The starting design was a 63-residue minibinder that laid its β-sheet against a helix and the neighbouring strands of a pyridoxamine 5'-phosphate oxidase family protein from Microbispora.

Target sequence: MLRALEPRECLCLVASGGVGRVAFTGPTGPVVLPVNYTIHRGNVVFRTRLGGSIGEGALESATTMIGFEVDHIDEARREGWSVLIQGPACPVAPDELPVPGLEPWSGGDRGLYIRIVPRHITGRRIHGF

Starting binder: SVEETIEEIREELGDDYTLEVFKLLDENDREYYTVLVFKGKDNRPKEAYEISDGRIVEVEDFR

Backbone model:
Amino acid sequence: MLRALEPRECLCLVASGGVGRVAFTGPTGPVVLPVNYTIHRGNVVFRTRLGGSIGEGALESATTMIGFEVDHIDEARREGWSVLIQGPACPVAPDELPVPGLEPWSGGDRGLYIRIVPRHITGRRIHGF
Amino acid sequence: SVEETIEEIREELGDDYTLEVFKLLDENDREYYTVLVFKGKDNRPKEAYEISDGRIVEVEDFR
Repeated sequence: MLRALEPRECLCLVASGGVGRVAFTGPTGPVVLPVNYTIHRGNVVFRTRLGGSIGEGALESATTMIGFEVDHIDEARREGWSVLIQGPACPVAPDELPVPGLEPWSGGDRGLYIRIVPRHITGRRIHGF
Repeated sequence: SVEETIEEIREELGDDYTLEVFKLLDENDREYYTVLVFKGKDNRPKEAYEISDGRIVEVEDFR
């Protein structure tokens, strides 16, 4: 059984940060990849490699809407939720770095921080079948 | 204005609270705001405000 979540409920569920998935159109079709994210100044912020497919796909157009999904599934209780946030993406400005909660990874010190400005938020709660 | 309304919320809460302000669009592409209120380092919001046309239209307590 699925129940629609209000946008406010969705924001509360994602507010703690963690692992999410970004979705965008790539050269061979839709791409969905996991990222570590946080909420910062009302935006979803994640870090990716410079020159990687996420950076290129997410930033190719200022008018391009990308998707960002977070979920949690409790298999033992057959319960869960999912949230989709859609909006444009752009680089985090240098004067806003560092973003709390997103540490640069070791070995590669040239990361790209991308923010997603939420425009549409939808979500669902799942109860056991 | 929405900025004045957010500032009034901030002033009533005091210094040990922080806000995350989201500017969103509804089904009709009209702007509204959701403001989440956090205390200290707790990453679970304590309250939420919804602001439309510069005015608070809903308050929810999450305890």

Every structure here was computed, and every outcome reflects a predicted interface rather than a measured affinity.

The binder's first strand ran along the edge of the site. Its E20 hydrogen-bonded to the backbone of target R41 and G42, F22 lay against target L11, I39 and G42, L24 met target P118 and I121, and L25 paired backbone to backbone with target R119. From the second strand, T34 and L36 covered target L11, and F38 covered target A15. In the binder's loops, P45 and F62 rested on target C12, and N43 on target S16. Target R8 leaned on binder A48 and formed salt bridges with binder E50, E58 and E60. Each variant was made from the best design so far, which I call the template.

For D29Y+L36A, the computed result was much weaker binding. Binder D29 had only grazed target H120, whereas L36 had covered target L11. The variant could not be placed reliably, so its contacts are unknown. Shortening the leucine may have left a hollow over L11, though the new tyrosine could also have contributed.

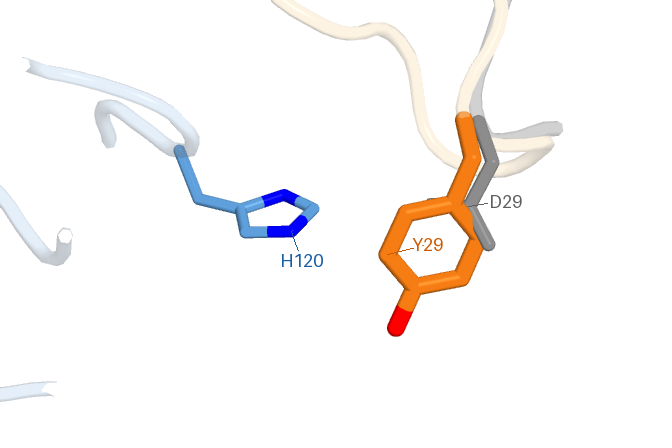
D29Y near target H120, with the variant laid onto the template's pose; close-ups show the old side chain in gray, the new in orange and target residues in blue. Here and below, any dashes link polar atoms that lie close in one sampled model; the discussion ignores those that don't recur across predictions.

Set against the template, E58R was about equal in predicted binding, and it was not kept. A salt bridge to target R8 gave way to an arginine lying against R8, like charge beside like. Binder E20 also gained contact with target I39, and P45 with target A15. That bridge was apparently dispensable, perhaps because binder E50 and E60 remained to balance the charge.

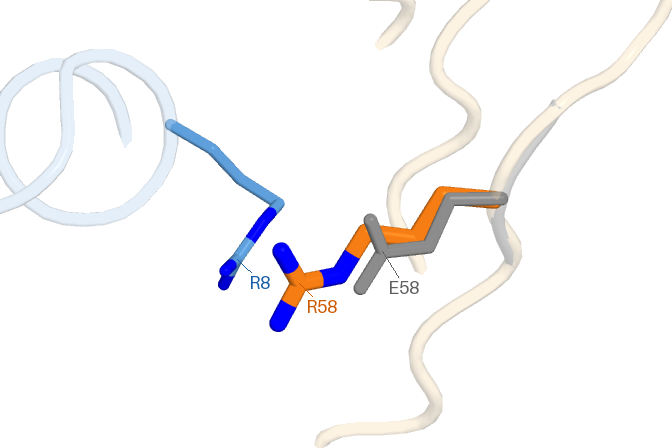
E58R beside target R8.

E20W+F62L came out as strongly affinity-reducing in the prediction, and no dependable pose emerged. Tryptophan lacks the carboxylate with which binder E20 had engaged the backbone of target R41 and G42, and leucine offers target C12 less surface than F62 did. Either change could have been responsible.

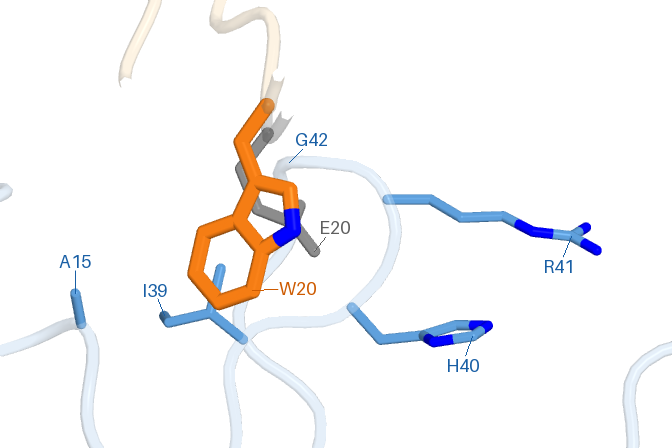
E20W with target A15, I39, H40, R41 and G42.

Modelled binding after F22Q was worse than the template's. The phenylalanine had lain across target L11, I39 and G42, a largely nonpolar patch. The variant's placement was uncertain, but a flexible polar amide would plausibly be a poor substitute for a broad ring there.

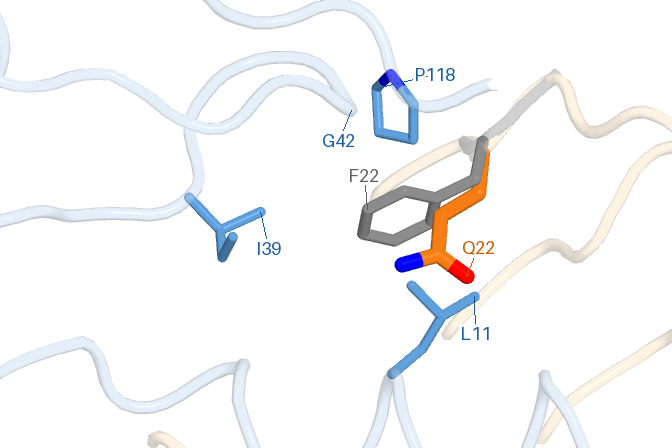
F22Q laid onto the template's pose, with target L11, I39, G42 and P118.

The E20T variant showed poorer predicted binding, without a well-defined pose. Here the glutamate that had bonded to the backbone of target R41 and G42 was changed alone. Threonine can form hydrogen bonds, but it is shorter and uncharged, so I suspect this loop favors the reach and charge of glutamate.

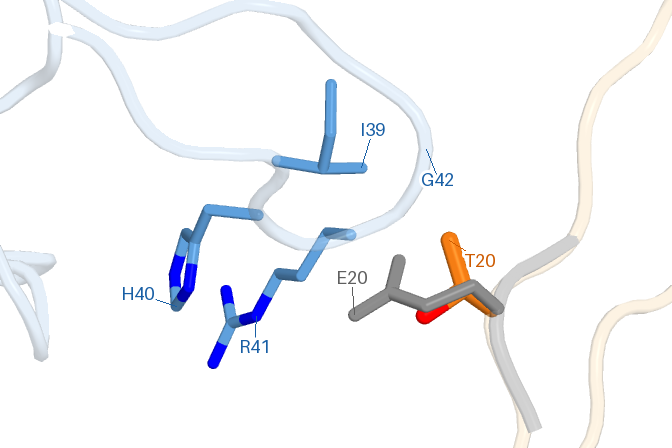
E20T next to target I39, H40, R41 and G42.

The calculation for L24I+L36E gave much weaker binding and left the binder's position unresolved. Isoleucine moved a branch closer to the backbone where binder L24 had met target P118 and I121, while glutamate put a charge where L36 had covered target L11. Burying a carboxylate against leucine is usually costly, but the two edits were not tested separately.

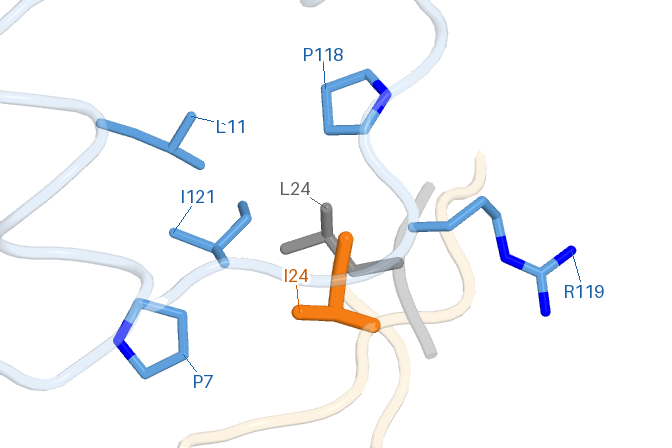
L24I with target P7, L11, P118, R119 and I121.

Compared with the template, F22L+L24M was predicted to be far inferior. Binder F22 and L24 had together spanned the surface from target L11 and I39 to P118 and I121. Both replacements were hydrophobic, yet the model found no convincing arrangement, which suggests that shape mattered along this strand as well as nonpolar character.

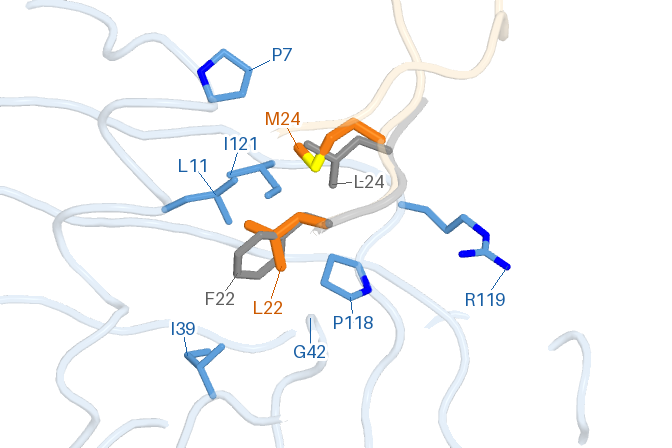
F22L+L24M laid onto the template's pose, with target P7, L11, I39, G42, P118, R119 and I121.

P45L was classed as lowering predicted affinity. The binder's proline had sat against target C12, and the leucine variant gave no trustworthy complex. Proline is compact and restrains the backbone, so the edit may have loosened the loop or crowded the target helix.

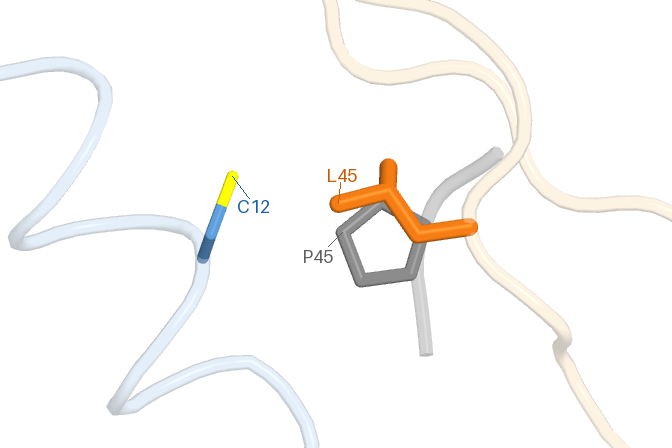
P45L beside target C12.

With L36F+F38I, computed binding fell below that of the template. The pair in effect moved an aromatic ring along the binder's second strand, adding bulk over target L11 and removing it over target A15. The pose was too uncertain to show which change fitted badly.

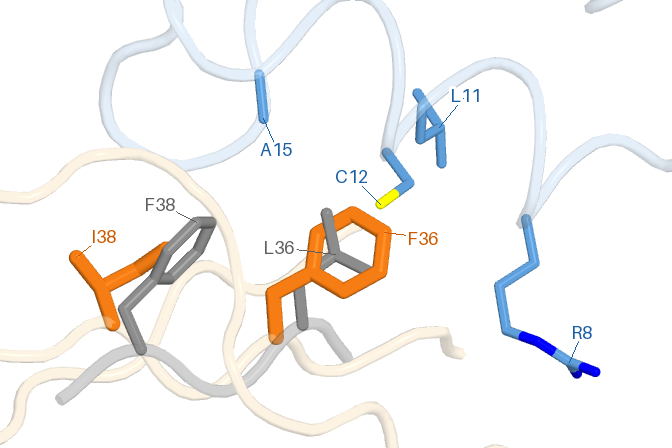
L36F+F38I facing target R8, L11, C12 and A15.

The E58H variant showed better predicted binding and became the template. In place of the salt bridge, histidine both hydrogen-bonded to target R8 and lay against it. Elsewhere, binder F22 reached target P118, L25 reached target H120, and T34 met R8 as A48 lost touch with it. A ring that offers arginine both a surface and a polar partner may explain the gain, although the wider adjustments could have helped.

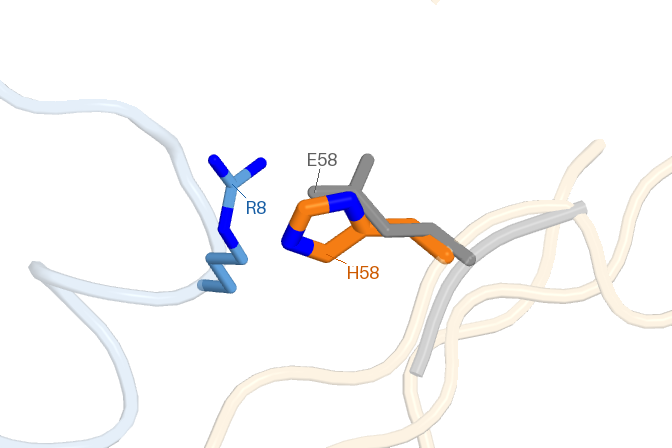
E58H beside target R8.

Much weaker binding was computed for P45I. In the new template the proline touched both C12 and A15 of the target, while the isoleucine variant had no credible pose. As with leucine, a bulkier hydrophobic residue did not stand in for proline, consistent with a need for its compact ring or its hold on the loop.

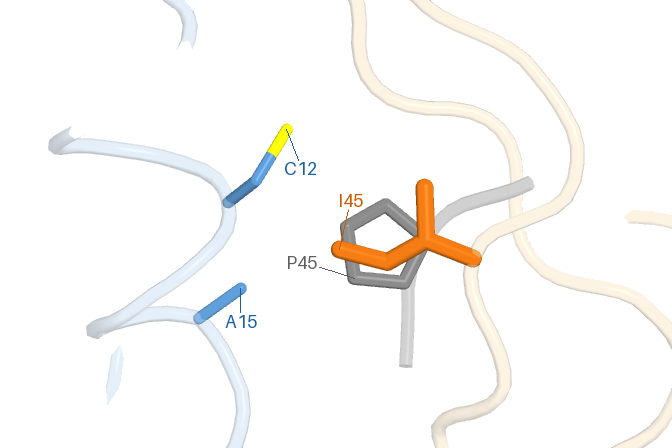
P45I with target C12 and A15.

Against the template, F38N+H58N proved inferior in modelled binding. Binder N38 kept no consistent contact with the target, where phenylalanine had covered target A15, and N58 only brushed target R8, without the histidine's hydrogen bond. Binder E20 picked up contact with target R41, but that apparently did not make up for withdrawing two rings from the helix.

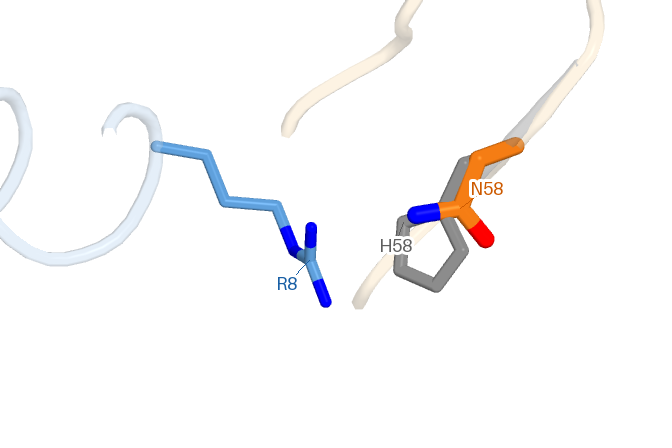
H58N beside target R8.

L24A+T34I was predicted to be strongly affinity-enhancing, and both edits were carried forward with H58. Binder A24 kept contact with target I121 but gave up target P118, as did binder F22. I34 lay against target R8 and L11, just as threonine had, while binder Y32 newly met target P7 and E20 met target R41. Isoleucine keeps the strand-friendly branching of threonine and replaces its hydroxyl with hydrocarbon, which should suit L11, and the small alanine may have let the sheet settle. Neither edit was tried alone, so the credit belongs to the pair.

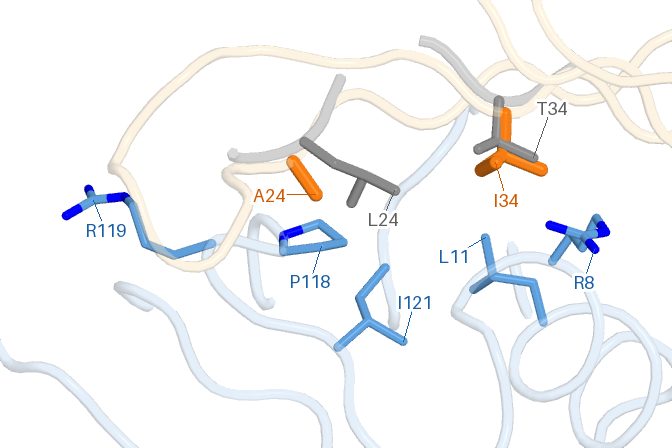
L24A+T34I with target R8, L11, P118, R119 and I121.

After D29N+F62H, predicted binding was worse than the template's. Binder N29 skimmed target H120 as aspartate had, and H62 still rested on target C12, though E20 lost its contact with target R41. A more polar ring may suit the cysteine less well, but such similar contacts explain little.

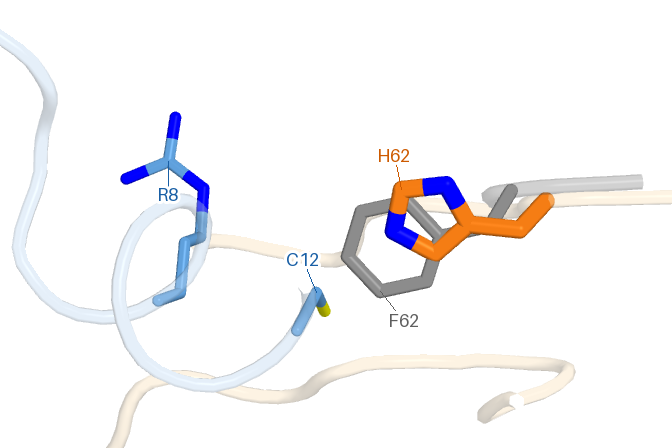
F62H with target R8 and C12.

The E20Q+F62L variant showed poorer computed binding. Binder Q20 preserved the hydrogen bonding to the backbone of target R41 and G42 but no longer lay against target I39 and R41, and L62 still touched target C12. Keeping those bonds was therefore not enough. The missing charge, the missing ring or both may have mattered.

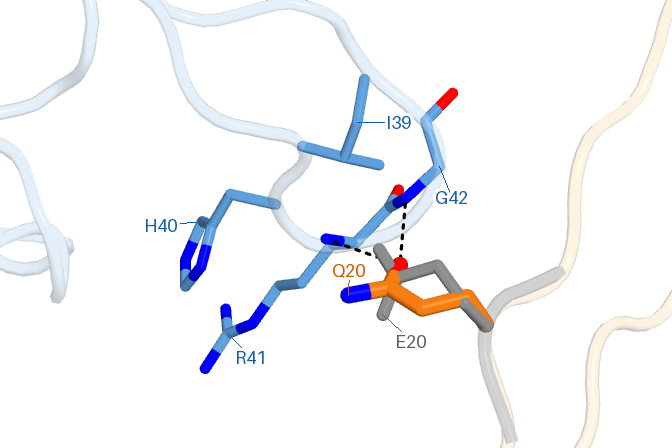
E20Q next to target I39, H40, R41 and G42.

For E50D, the model returned essentially unaltered binding, and the template kept its glutamate. The shorter aspartate maintained the salt bridge to target R8 and also lay against it. Binder A48 regained contact with R8, while H58 lost its hydrogen bond to it and E20 lost contact with target R41. Position 50 seemed to accept either length of acid.

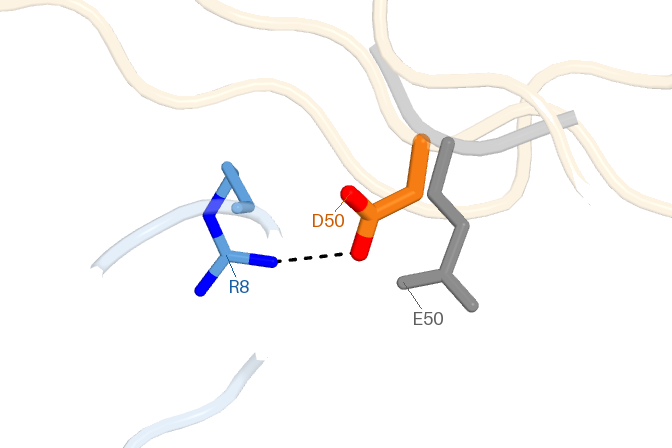
E50D beside target R8.

Set beside the template, F22M+F62Y was far inferior in predicted binding. Binder M22 retained target L11, I39 and G42 and even added target P118, while Y62 stayed on target C12. The contacts do not account for so large a drop. Methionine's flexibility or tyrosine's hydroxyl might have been costly, but touching more of the target was clearly no guarantee of a better result.

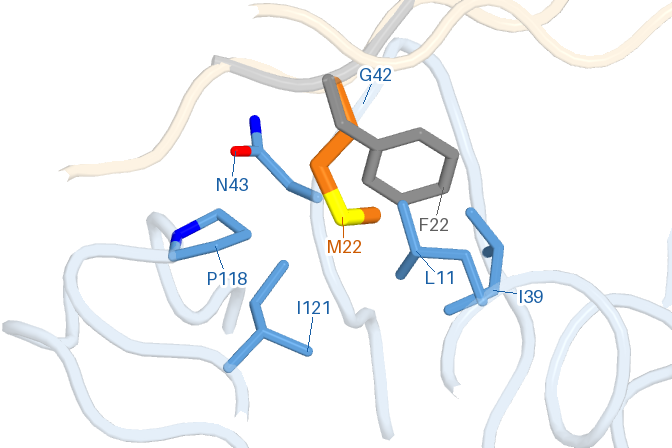
F22M with target L11, I39, G42, N43, P118 and I121.

The prediction marked E50I as sharply affinity-reducing. It removed the carboxylate that had bridged to target R8, and the binder no longer had a reliable pose. Since aspartate had been tolerated, the likely requirement at position 50 was negative charge, unlike at position 58, where even a charge reversal had made little difference.

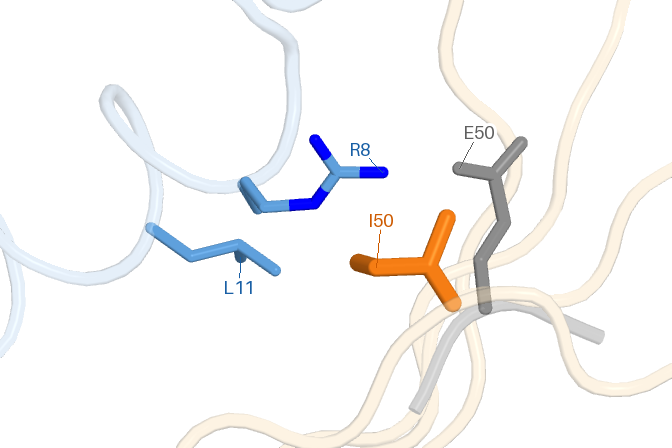
E50I with target R8 and L11.

Binding after L25Q+I34L was modelled as far worse than the template's. Binder Q25 kept the backbone hydrogen bond to target R119 but lost the leucine's snug fit against that residue. L34 touched target P7 as well as R8 and L11. Farther off, binder E20 lost its nonpolar contacts with target I39 and R41, and A24 parted from target I121. The first strand seems to have loosened, though either edit could have caused that.

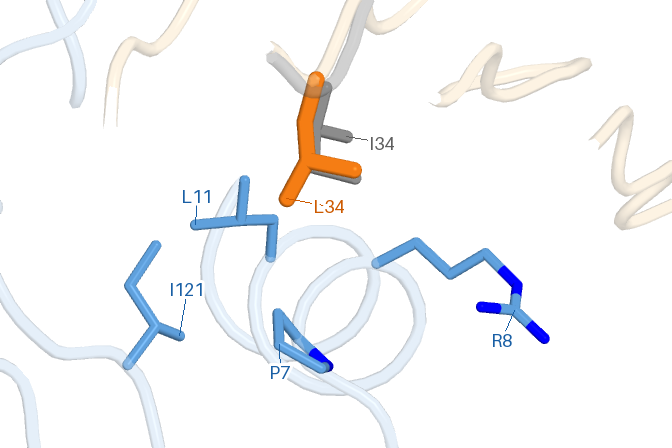
I34L with target P7, R8, L11 and I121.

The best design overall was the starting binder with L24A+T34I+E58H. Its predicted binding was far better than at the start, and its interface was modelled with confidence.

Final binder: SVEETIEEIREELGDDYTLEVFKALDENDREYYIVLVFKGKDNRPKEAYEISDGRIVHVEDFR

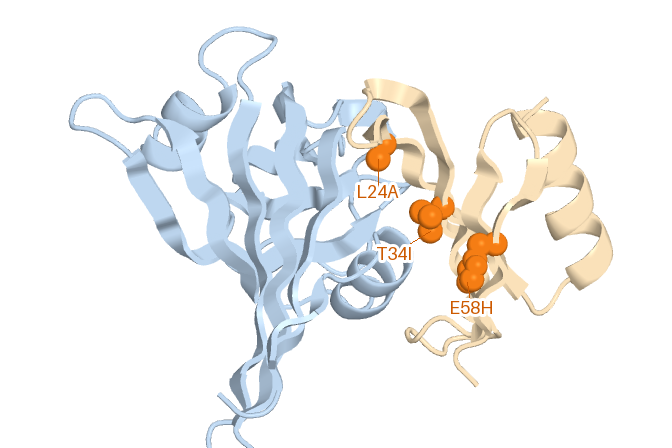
The final complex, with the target in pale blue, the binder in pale orange and the side chains that differ from the start as orange spheres.

For this target, the predictions favored a closely fitted nonpolar surface over L11, C12 and A15, flanked by polar anchors. On the binder, that meant phenylalanine at 22, proline at 45, and a small alanine at 24 together with a branched isoleucine at 34. L25, L36, F38 and F62 also belonged to this surface, though each was only ever changed alongside another residue, so the case for keeping them is less direct. Among the anchors, the predictions favored glutamate at binder position 20 for the backbone of target R41 and G42, and the best design retained the backbone pairing of L25 with target R119. Target R8 was best served by an acid of either length at binder position 50 and histidine at 58, with the salt bridge from E60 present but untested.

The predictions argued against removing the acid at 20 or 50, replacing P45 with a bulkier aliphatic residue, and putting polar side chains on the nonpolar face. Even swaps of one hydrophobic residue for another often fared badly, so shape appeared to matter more than the sheer extent of contact.